An arginine on a loop of the target sat in the middle of this binding site, between a largely acidic loop and the face of a helix. The target was an HTH marR-type domain-containing protein from Litorimonas, and the binder was a helical miniprotein of 67 residues. All structures and outcomes here were computed, and none was tested at the bench.

Target sequence: MSATETIFAPRLVAVTDCPRPQPKKPSRDRQSRKDSLAFWHRVTLQTVRSDAPDLSARQLAMLMTIYLEDGPHTVRSLAKHLDVTKAAISRATDSLCKIGYIERKPDHRDKRSVILARTSAGIHFLSEFADIIQSERS

Starting binder: GIEELARIVKEAIERVLDASAEAVNLAIEAYFLVKNAKNSEDAEELEKEIKKIIKAIKKALEKEKKQ

The two are predicted to dock like this:
């Protein structure tokens, strides 16, 4: 088993039914799925071409959860939210802290826990990532 | 001008770090618009939108202070 990250792998392994209310009328034919893959291909291509650090799918999902959902965020809550082990979250936390996209702060409600906090660098990264997504959407 | 709005947005970003996800989303949008205004033919229109978002950020932060 390799420790190599799979960046943006289209892993739809959660066969869970995760309904997302959307205003548009989604199509399920082959052309619509092809267009969706082509869109994501362009996004990932532009992401790789950027100077930003490569993030694994887990790291990106974790980062977006911390910024786009209300806190507090902890290793335990993120492990539950992403349905992965706390060890995997801890390793992703170390990586995100090293590049400066999150930081650890004391959790005054639970001394055995730390809060995974946002940084300005993380906001800048996510703003640029959103720009890439929007620019590739036609 | 756009340089003054960029300074205000930079300060707002620091204030939203401990705030709600709503405030963070507004700051992400504001940063994007400031970046695009520097390279846009429609800088005046973008500046109006940036001012609207700055006002929305301040309103969100004030609401959250009341806890």
């Amino acid at each position: 088993m390799s420790a190599t990250e799979t960046i943006f792998a289209p892993r739809l392994v959660a066969v869970t039914d995760c309904p997302r209310p959307q205003p548009k009328k989604p199509s399920r034919d082959r052309q619509s799925r092809k267009d969706s893959l082509a869109f994501w291909h362009r996004v990932t291509l532009q992401t790789v071409r950027s100077d930003a650090p490569d993030l694994s799918a887990r790291q990106l999902a974790m980062l977006m959860t911390i910024y786009l959902e209300d806190g507090p965020h902890t290793v335990r809550s993120l492990a539950k939210h992403l349905d992965v082990t706390k060890a995997a979250i801890s390793r992703a936390t170390d990586s995100l802290c090293k590049i400066g996209y999150i930081e650890r702060k004391p959790d005054h409600r639970d001394k055995r826990s730390v809060i995974l906090a946002r940084t300005s660098a993380g906001i800048h990264f996510l703003s640029e990532f959103a720009d890439i997504i929007q620019s590739e959407r036609s | 001008g756009i340089e003054e709005l960029a300074r205000i947005v930079k300060e707002a970003i620091e204030r939203v770090l401990d705030a709600s996800a709503e405030a963070v989303n507004l700051a992400i949008e504001a940063y994007f618009l400031v970046k695009n205004a520097k390279n846009s033919e429609d800088a005046e229109e973008l500046e109006k939108e940036i001012k609207k978002i700055i006002k929305a950020i301040k309103k969100a932060l004030e609401k959250e202070k009341k806890q």

That arginine was R118. The binder reached it and the neighbouring target helix, which carries S120 to Q134, through its first two helices and the loop joining them. Each step applied edits to the best design so far, called the template, and was judged against it.

In the first step, the L17Y+F32Q variant seemed, by prediction, to bind far less strongly than the template. Binder L17, in helix 1, had rested against target R118, T119 and I123, while F32, in helix 2, had leaned on D131. The variant had no reliable placement on the target. Tyrosine may have been too bulky for the space, but the glutamine could also have been responsible.

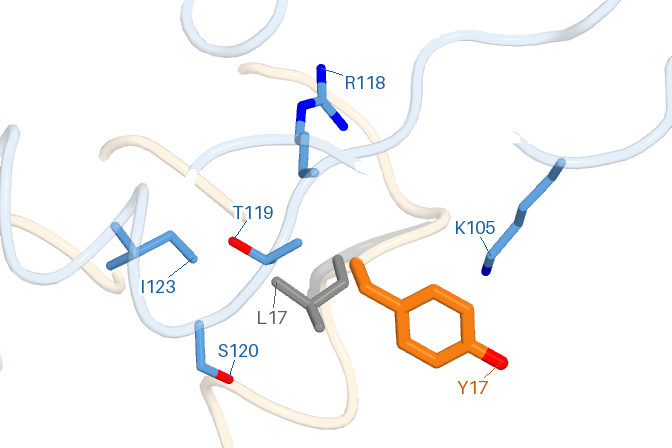
L17Y laid onto the earlier design's pose near R118, T119 and I123, with the old side chain gray, the new one orange and target residues blue. Each close-up shows one of several predicted models, with close polar atoms joined by dashes; the discussion ignores those that don't recur across predictions.

With E14S+A21V, the binder underperformed the template in the prediction. Its E14, in helix 1, had hydrogen bonded to target S120, and A21, early in helix 2, had nestled against L68, E69 and D70. No dependable complex emerged. Serine might have fallen short of its partner, or branched valine might have crowded the target loop.

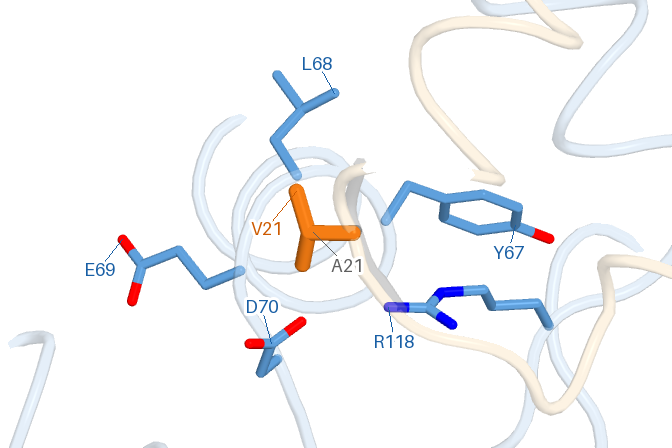
A21V laid onto the earlier design's pose beside target L68, E69 and D70.

Predicted affinity decreased sharply following D18E+I28N. Binder D18, in the connecting loop, had formed a salt bridge with target K105, and I28, in helix 2, had lain against L126 and S127. The binding geometry became uncertain. Glutamate preserved the charge, so polar asparagine facing a leucine was the likelier problem, though the edits were not separated.

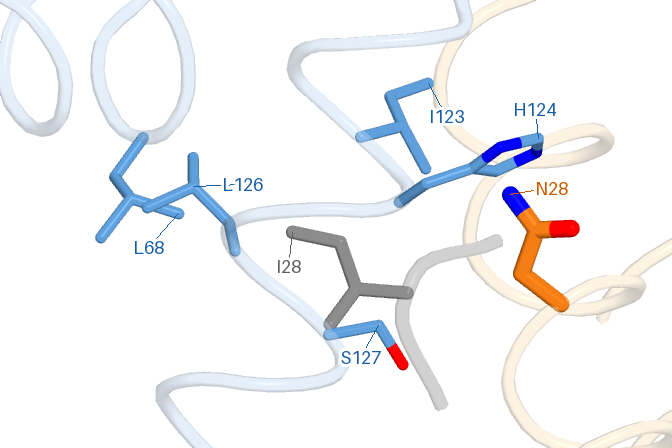
I28N laid onto the earlier design's pose near target L126 and S127.

The E14Q+L17T form was modelled to grip the target much less tightly and had no convincing position. Glutamine removed the charge from the binder's contact with target S120, and threonine offered less hydrocarbon to R118, T119 and I123. Either could have mattered.

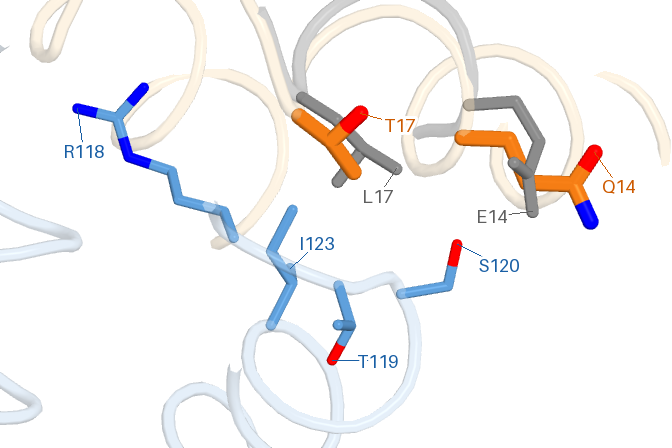
E14Q+L17T with target R118, T119, S120 and I123.

Computed binding dropped steeply given E14K+V24L. Binder V24, in helix 2, had fitted against target Y67 and R118, where leucine needed more room, and lysine reversed the charge facing S120. With the complex poorly defined, crowding remained only a possibility.

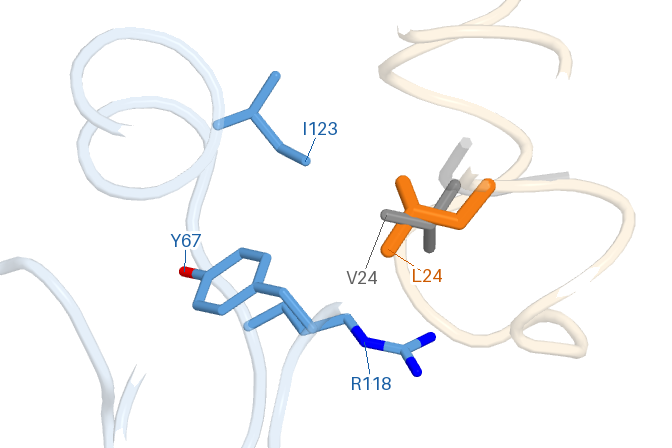
V24L beside target Y67, R118 and I123.

The E14D+V24M+Y31F variant also appeared to bind far less strongly in the model, again without a trustworthy arrangement. The edits shortened the binder's acid facing target S120, lengthened the side chain next to Y67 and R118, and took the hydroxyl from Y31, whose ring met H124 and S127 from helix 2. The loss could not be assigned among them.

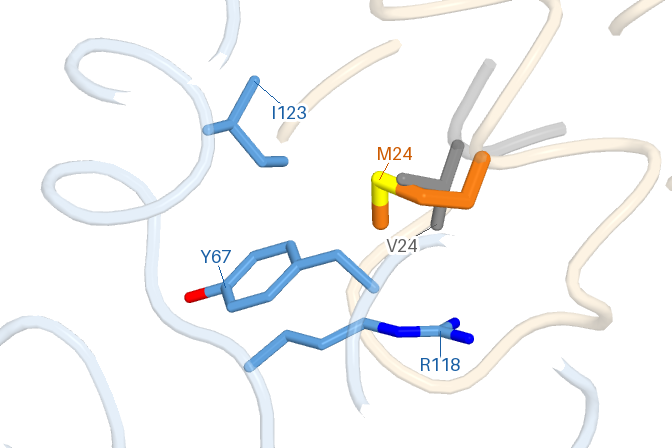
V24M beside target Y67, R118 and I123.

On assessment of I13Q+L17W, predicted binding fell well short of the template's. Binder I13 had covered target S120 and I123, and together with L17 it had given I123 a nonpolar partner on helix 1. No credible docking remained. A polar amide and a large indole plausibly suited that patch poorly.

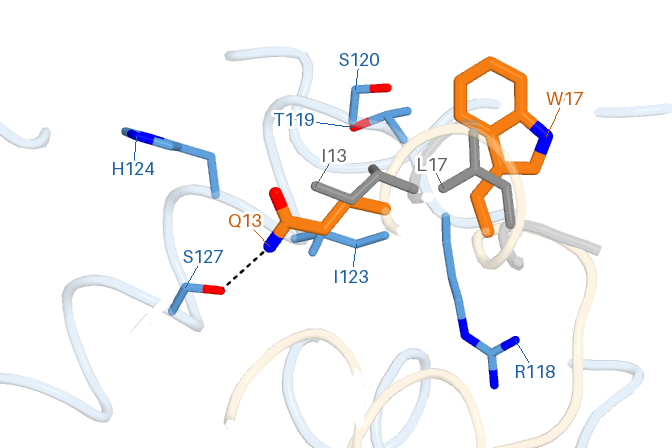
I13Q+L17W with target R118, T119, S120 and I123.

Expected affinity decreased greatly following V24D+F32Y, and the binder's location was unresolved. Aspartate might have paired with target R118, but it also removed the nonpolar surface that V24 had presented to Y67. Tyrosine merely added a hydroxyl near D131, which made the aspartate the more natural suspect.

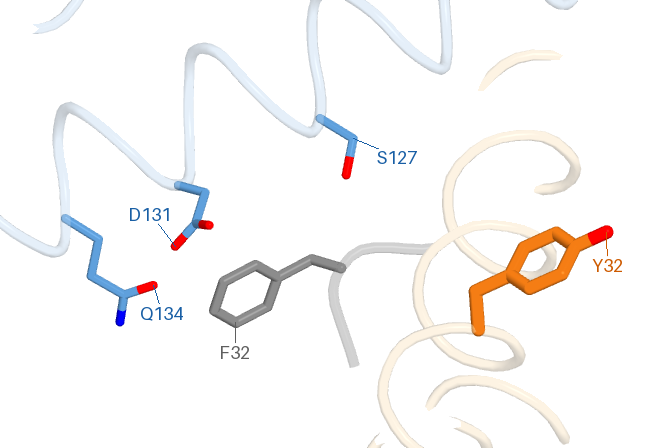
F32Y laid onto the earlier design's pose near target S127, D131 and Q134.

The I28M+N36R form was predicted to grip the target more tightly, and it became the template. Binder M28 kept the isoleucine's contacts with target L126 and S127, while R36, further along helix 2, had no lasting contact, just as N36 had none. Elsewhere, Y31 gained a hydrogen bond to E128, and F32 lost a backbone hydrogen bond with S127. Flexible methionine may have let the helix settle better, but the contacts did not show which edit helped.

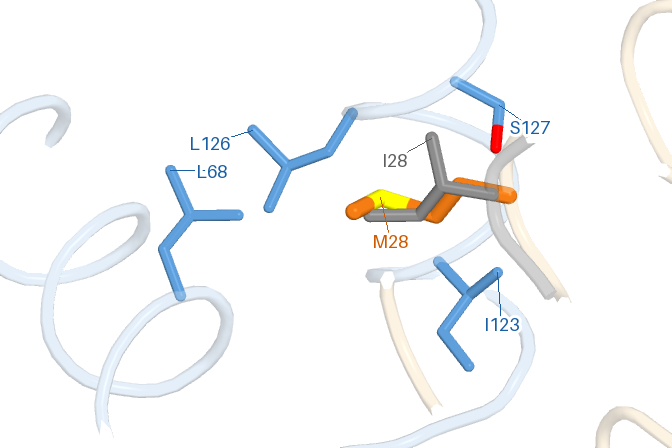
I28M against target I123, L126 and S127.

Given A19W+M28R, modelled binding dropped heavily, and no clear complex formed. Binder A19, in the loop, had made a backbone hydrogen bond with target R118. Tryptophan brought great bulk to that turn, while arginine put a charge against L126, a setting that probably called for a nonpolar side chain.

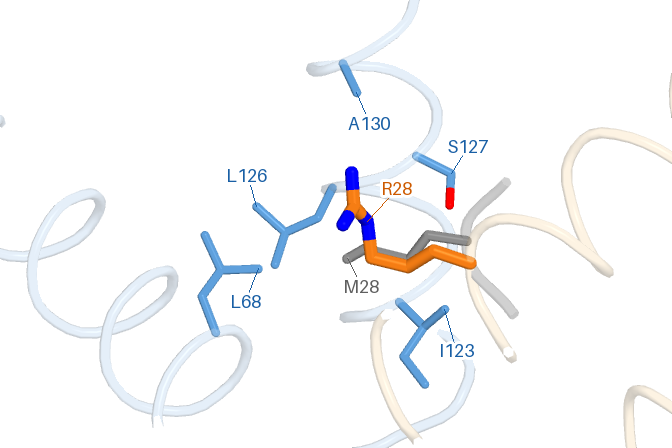
M28R near target I123, L126 and S127.

It seemed from the prediction that A21L+F32K bound much more weakly than the template, with no reliable orientation. Binder A21 had sat close to target L68 and E69 and made a backbone hydrogen bond with D70, so leucine may not have fitted. Lysine in place of F32 looked complementary to D131, but any benefit was invisible in this pairing.

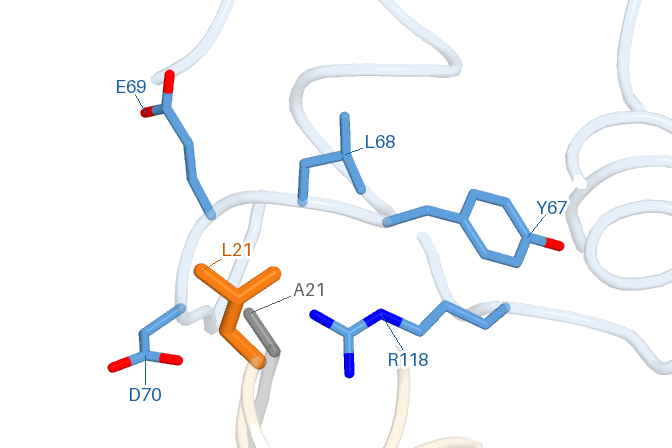
A21L beside target L68, E69 and D70.

With E14K+L17T, the binder underperformed the template computationally. Its K14 only grazed target S120, where glutamate had made a hydrogen bond. T17 still met R118 and T119 but lost I123 and the backbone hydrogen bond with R118. New contacts from I13 to H124 and from Y31 to E128 apparently did not compensate.

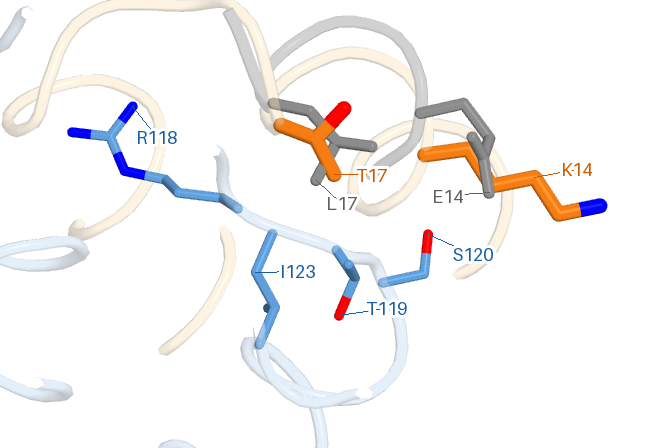
E14K+L17T with target R118, T119, S120 and I123.

Following L17V+A21P+A43P, predicted affinity decreased substantially. Binder V17 stayed on target R118 and T119 but gave up I123 and its backbone hydrogen bond. P21 lay against L68, E69 and D70, yet the hydrogen bond with D70 vanished, consistent with proline having no amide hydrogen. P43 had no steady target contact and may have disturbed helix 3.

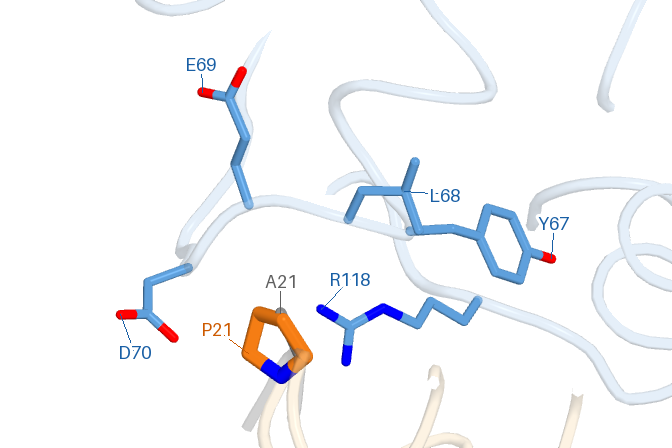
A21P beside target L68, E69 and D70.

The F32R+K35R form gripped the target far more tightly in the prediction and was carried forward as the template. Both positions lay in binder helix 2. F32 had simply leaned on target D131, whereas R32 stretched across S127, A130 and D131 and formed a salt bridge with D131. K35 had by then only brushed E128 and D131, but R35 rested on E128 and made its own salt bridge with D131. Long side chains ending in guanidinium groups seemed well matched to this acidic patch, although M28 lost touch with S127.

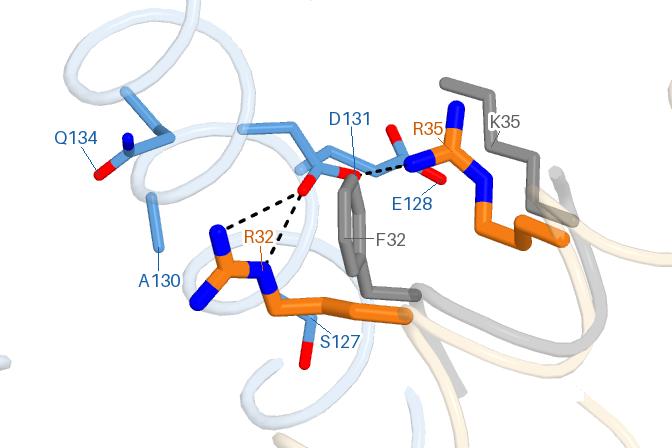
F32R+K35R facing target S127, E128, A130 and D131.

Computed binding rose given K10E+L17V+K48R, and all three edits entered the template. In binder helix 1, K10 had held no steady contact, but E10 hydrogen bonded to target H124. V17 let go of I123 while keeping R118, T119 and, this time, the backbone hydrogen bond. R48, in helix 3, did not engage the target, and V24 lost its contact with Y67. The new bond to H124 was a plausible source of the gain, though it was never isolated.

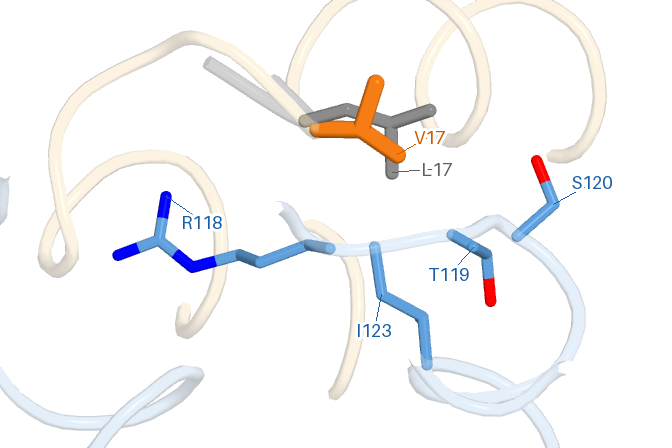
L17V with target R118, T119 and I123.

The E14Q+R32L variant appeared in the model to bind far less strongly than the template. Binder position 14 hardly reached target S120 with either side chain. L32 still touched S127 and D131, but it lost A130 and could not form the salt bridge, which probably explained most of the decline.

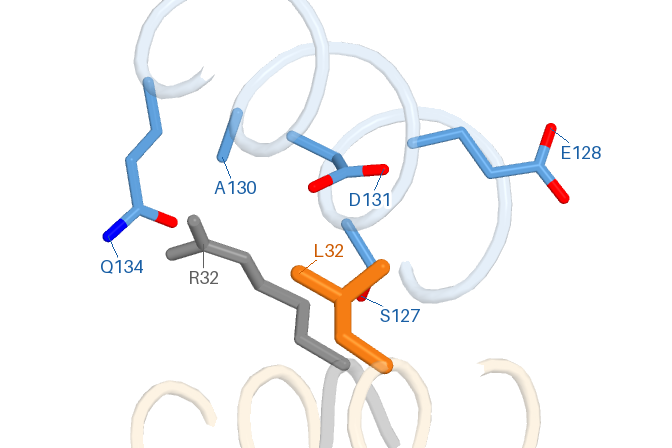
R32L near target S127, A130 and D131.

When I13V+D18E+Y31E was assessed, its predicted binding trailed the template's. Binder V13 retained target S120 and I123 and added H124, and E18 preserved the salt bridge with K105. E31 hydrogen bonded to H124 and S127 but lost the tyrosine's bond to E128, and V17 lost its backbone bond with R118. M28 and R35 gained contacts with S127, so new contacts were no guarantee of improvement. Placing an acid near E128 may have been costly.

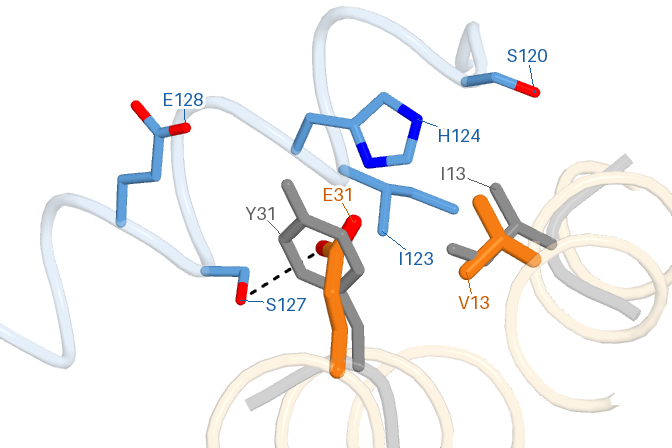
I13V+Y31E with target S120, I123, H124, S127 and E128.

Modelled affinity decreased markedly following R32M+R35F. Binder M32 touched target S127 and D131 without a charge to offer, and F35 made no lasting contact. Both arginines' salt bridges disappeared. Binder R36 stepped in to pair with D131, but apparently could not replace them.

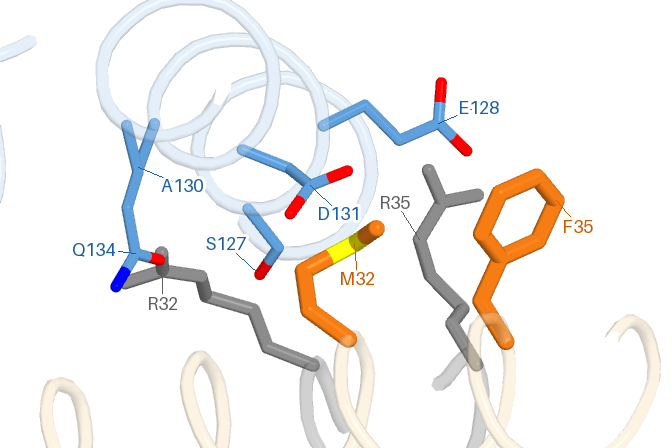
R32M+R35F facing target S127, E128 and D131.

The A19L+R32K form was expected to grip the target much less tightly. Binder L19 kept the backbone hydrogen bond with target R118. K32 touched D131 and gained a hydrogen bond to Q134 and a backbone one with S127, but lost A130 and the salt bridge. This suggested that positive charge alone was insufficient, although the leucine may have contributed.

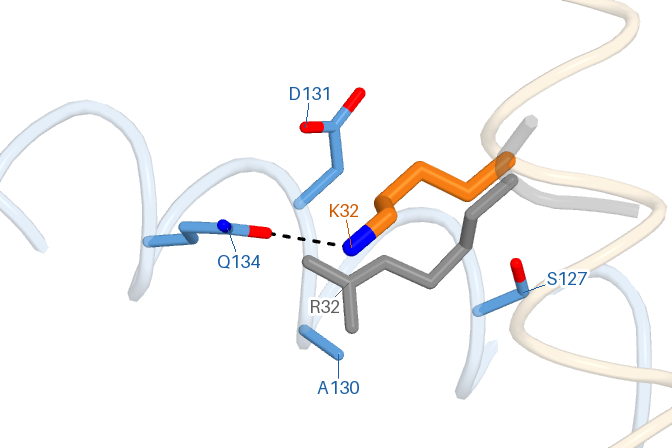
R32K near target S127, A130, D131 and Q134.

The best design overall carried K10E+L17V+I28M+F32R+K35R+N36R+K48R. It was predicted to bind far better than the starting design, with a confidently modelled interface.

Final binder: GIEELARIVEEAIERVVDASAEAVNLAMEAYRLVRRAKNSEDAEELEREIKKIIKAIKKALEKEKKQ

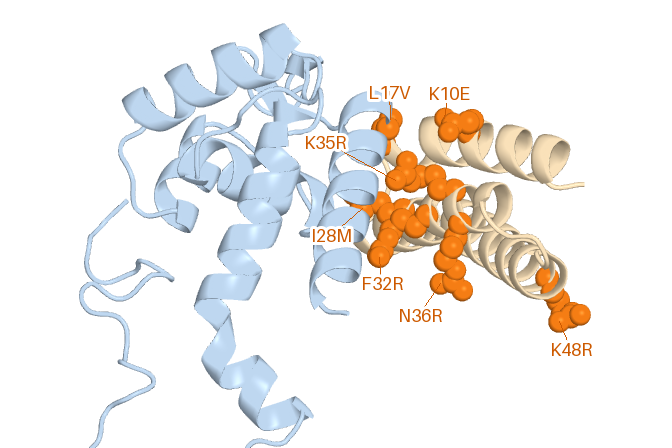
The whole final complex, with the target pale blue, the binder pale orange and the side chains that differ from the start as orange spheres.

For this target, the predictions favored arginines at binder positions 32 and 35, both pairing with target D131. In the centre they favored nonpolar side chains: I13 on S120 and I123, V17 on R118 and T119, V24 on R118 and I123, and M28 on Y67, I123 and L126. Around these, the preferred binder used E10 to hydrogen bond with target H124, Y31 to span H124, S127 and E128, and D18 to pair with K105. Small A19 and A21 accompanied backbone hydrogen bonds with R118 and D70.

The predictions disfavored variants with aromatic residues at binder position 17, anything larger than alanine at 19 or 21, longer or charged replacements for V24, polar or charged residues at 28, or substitutes for the arginines facing D131. Because edits always came in groups, these were tendencies rather than verdicts on single residues.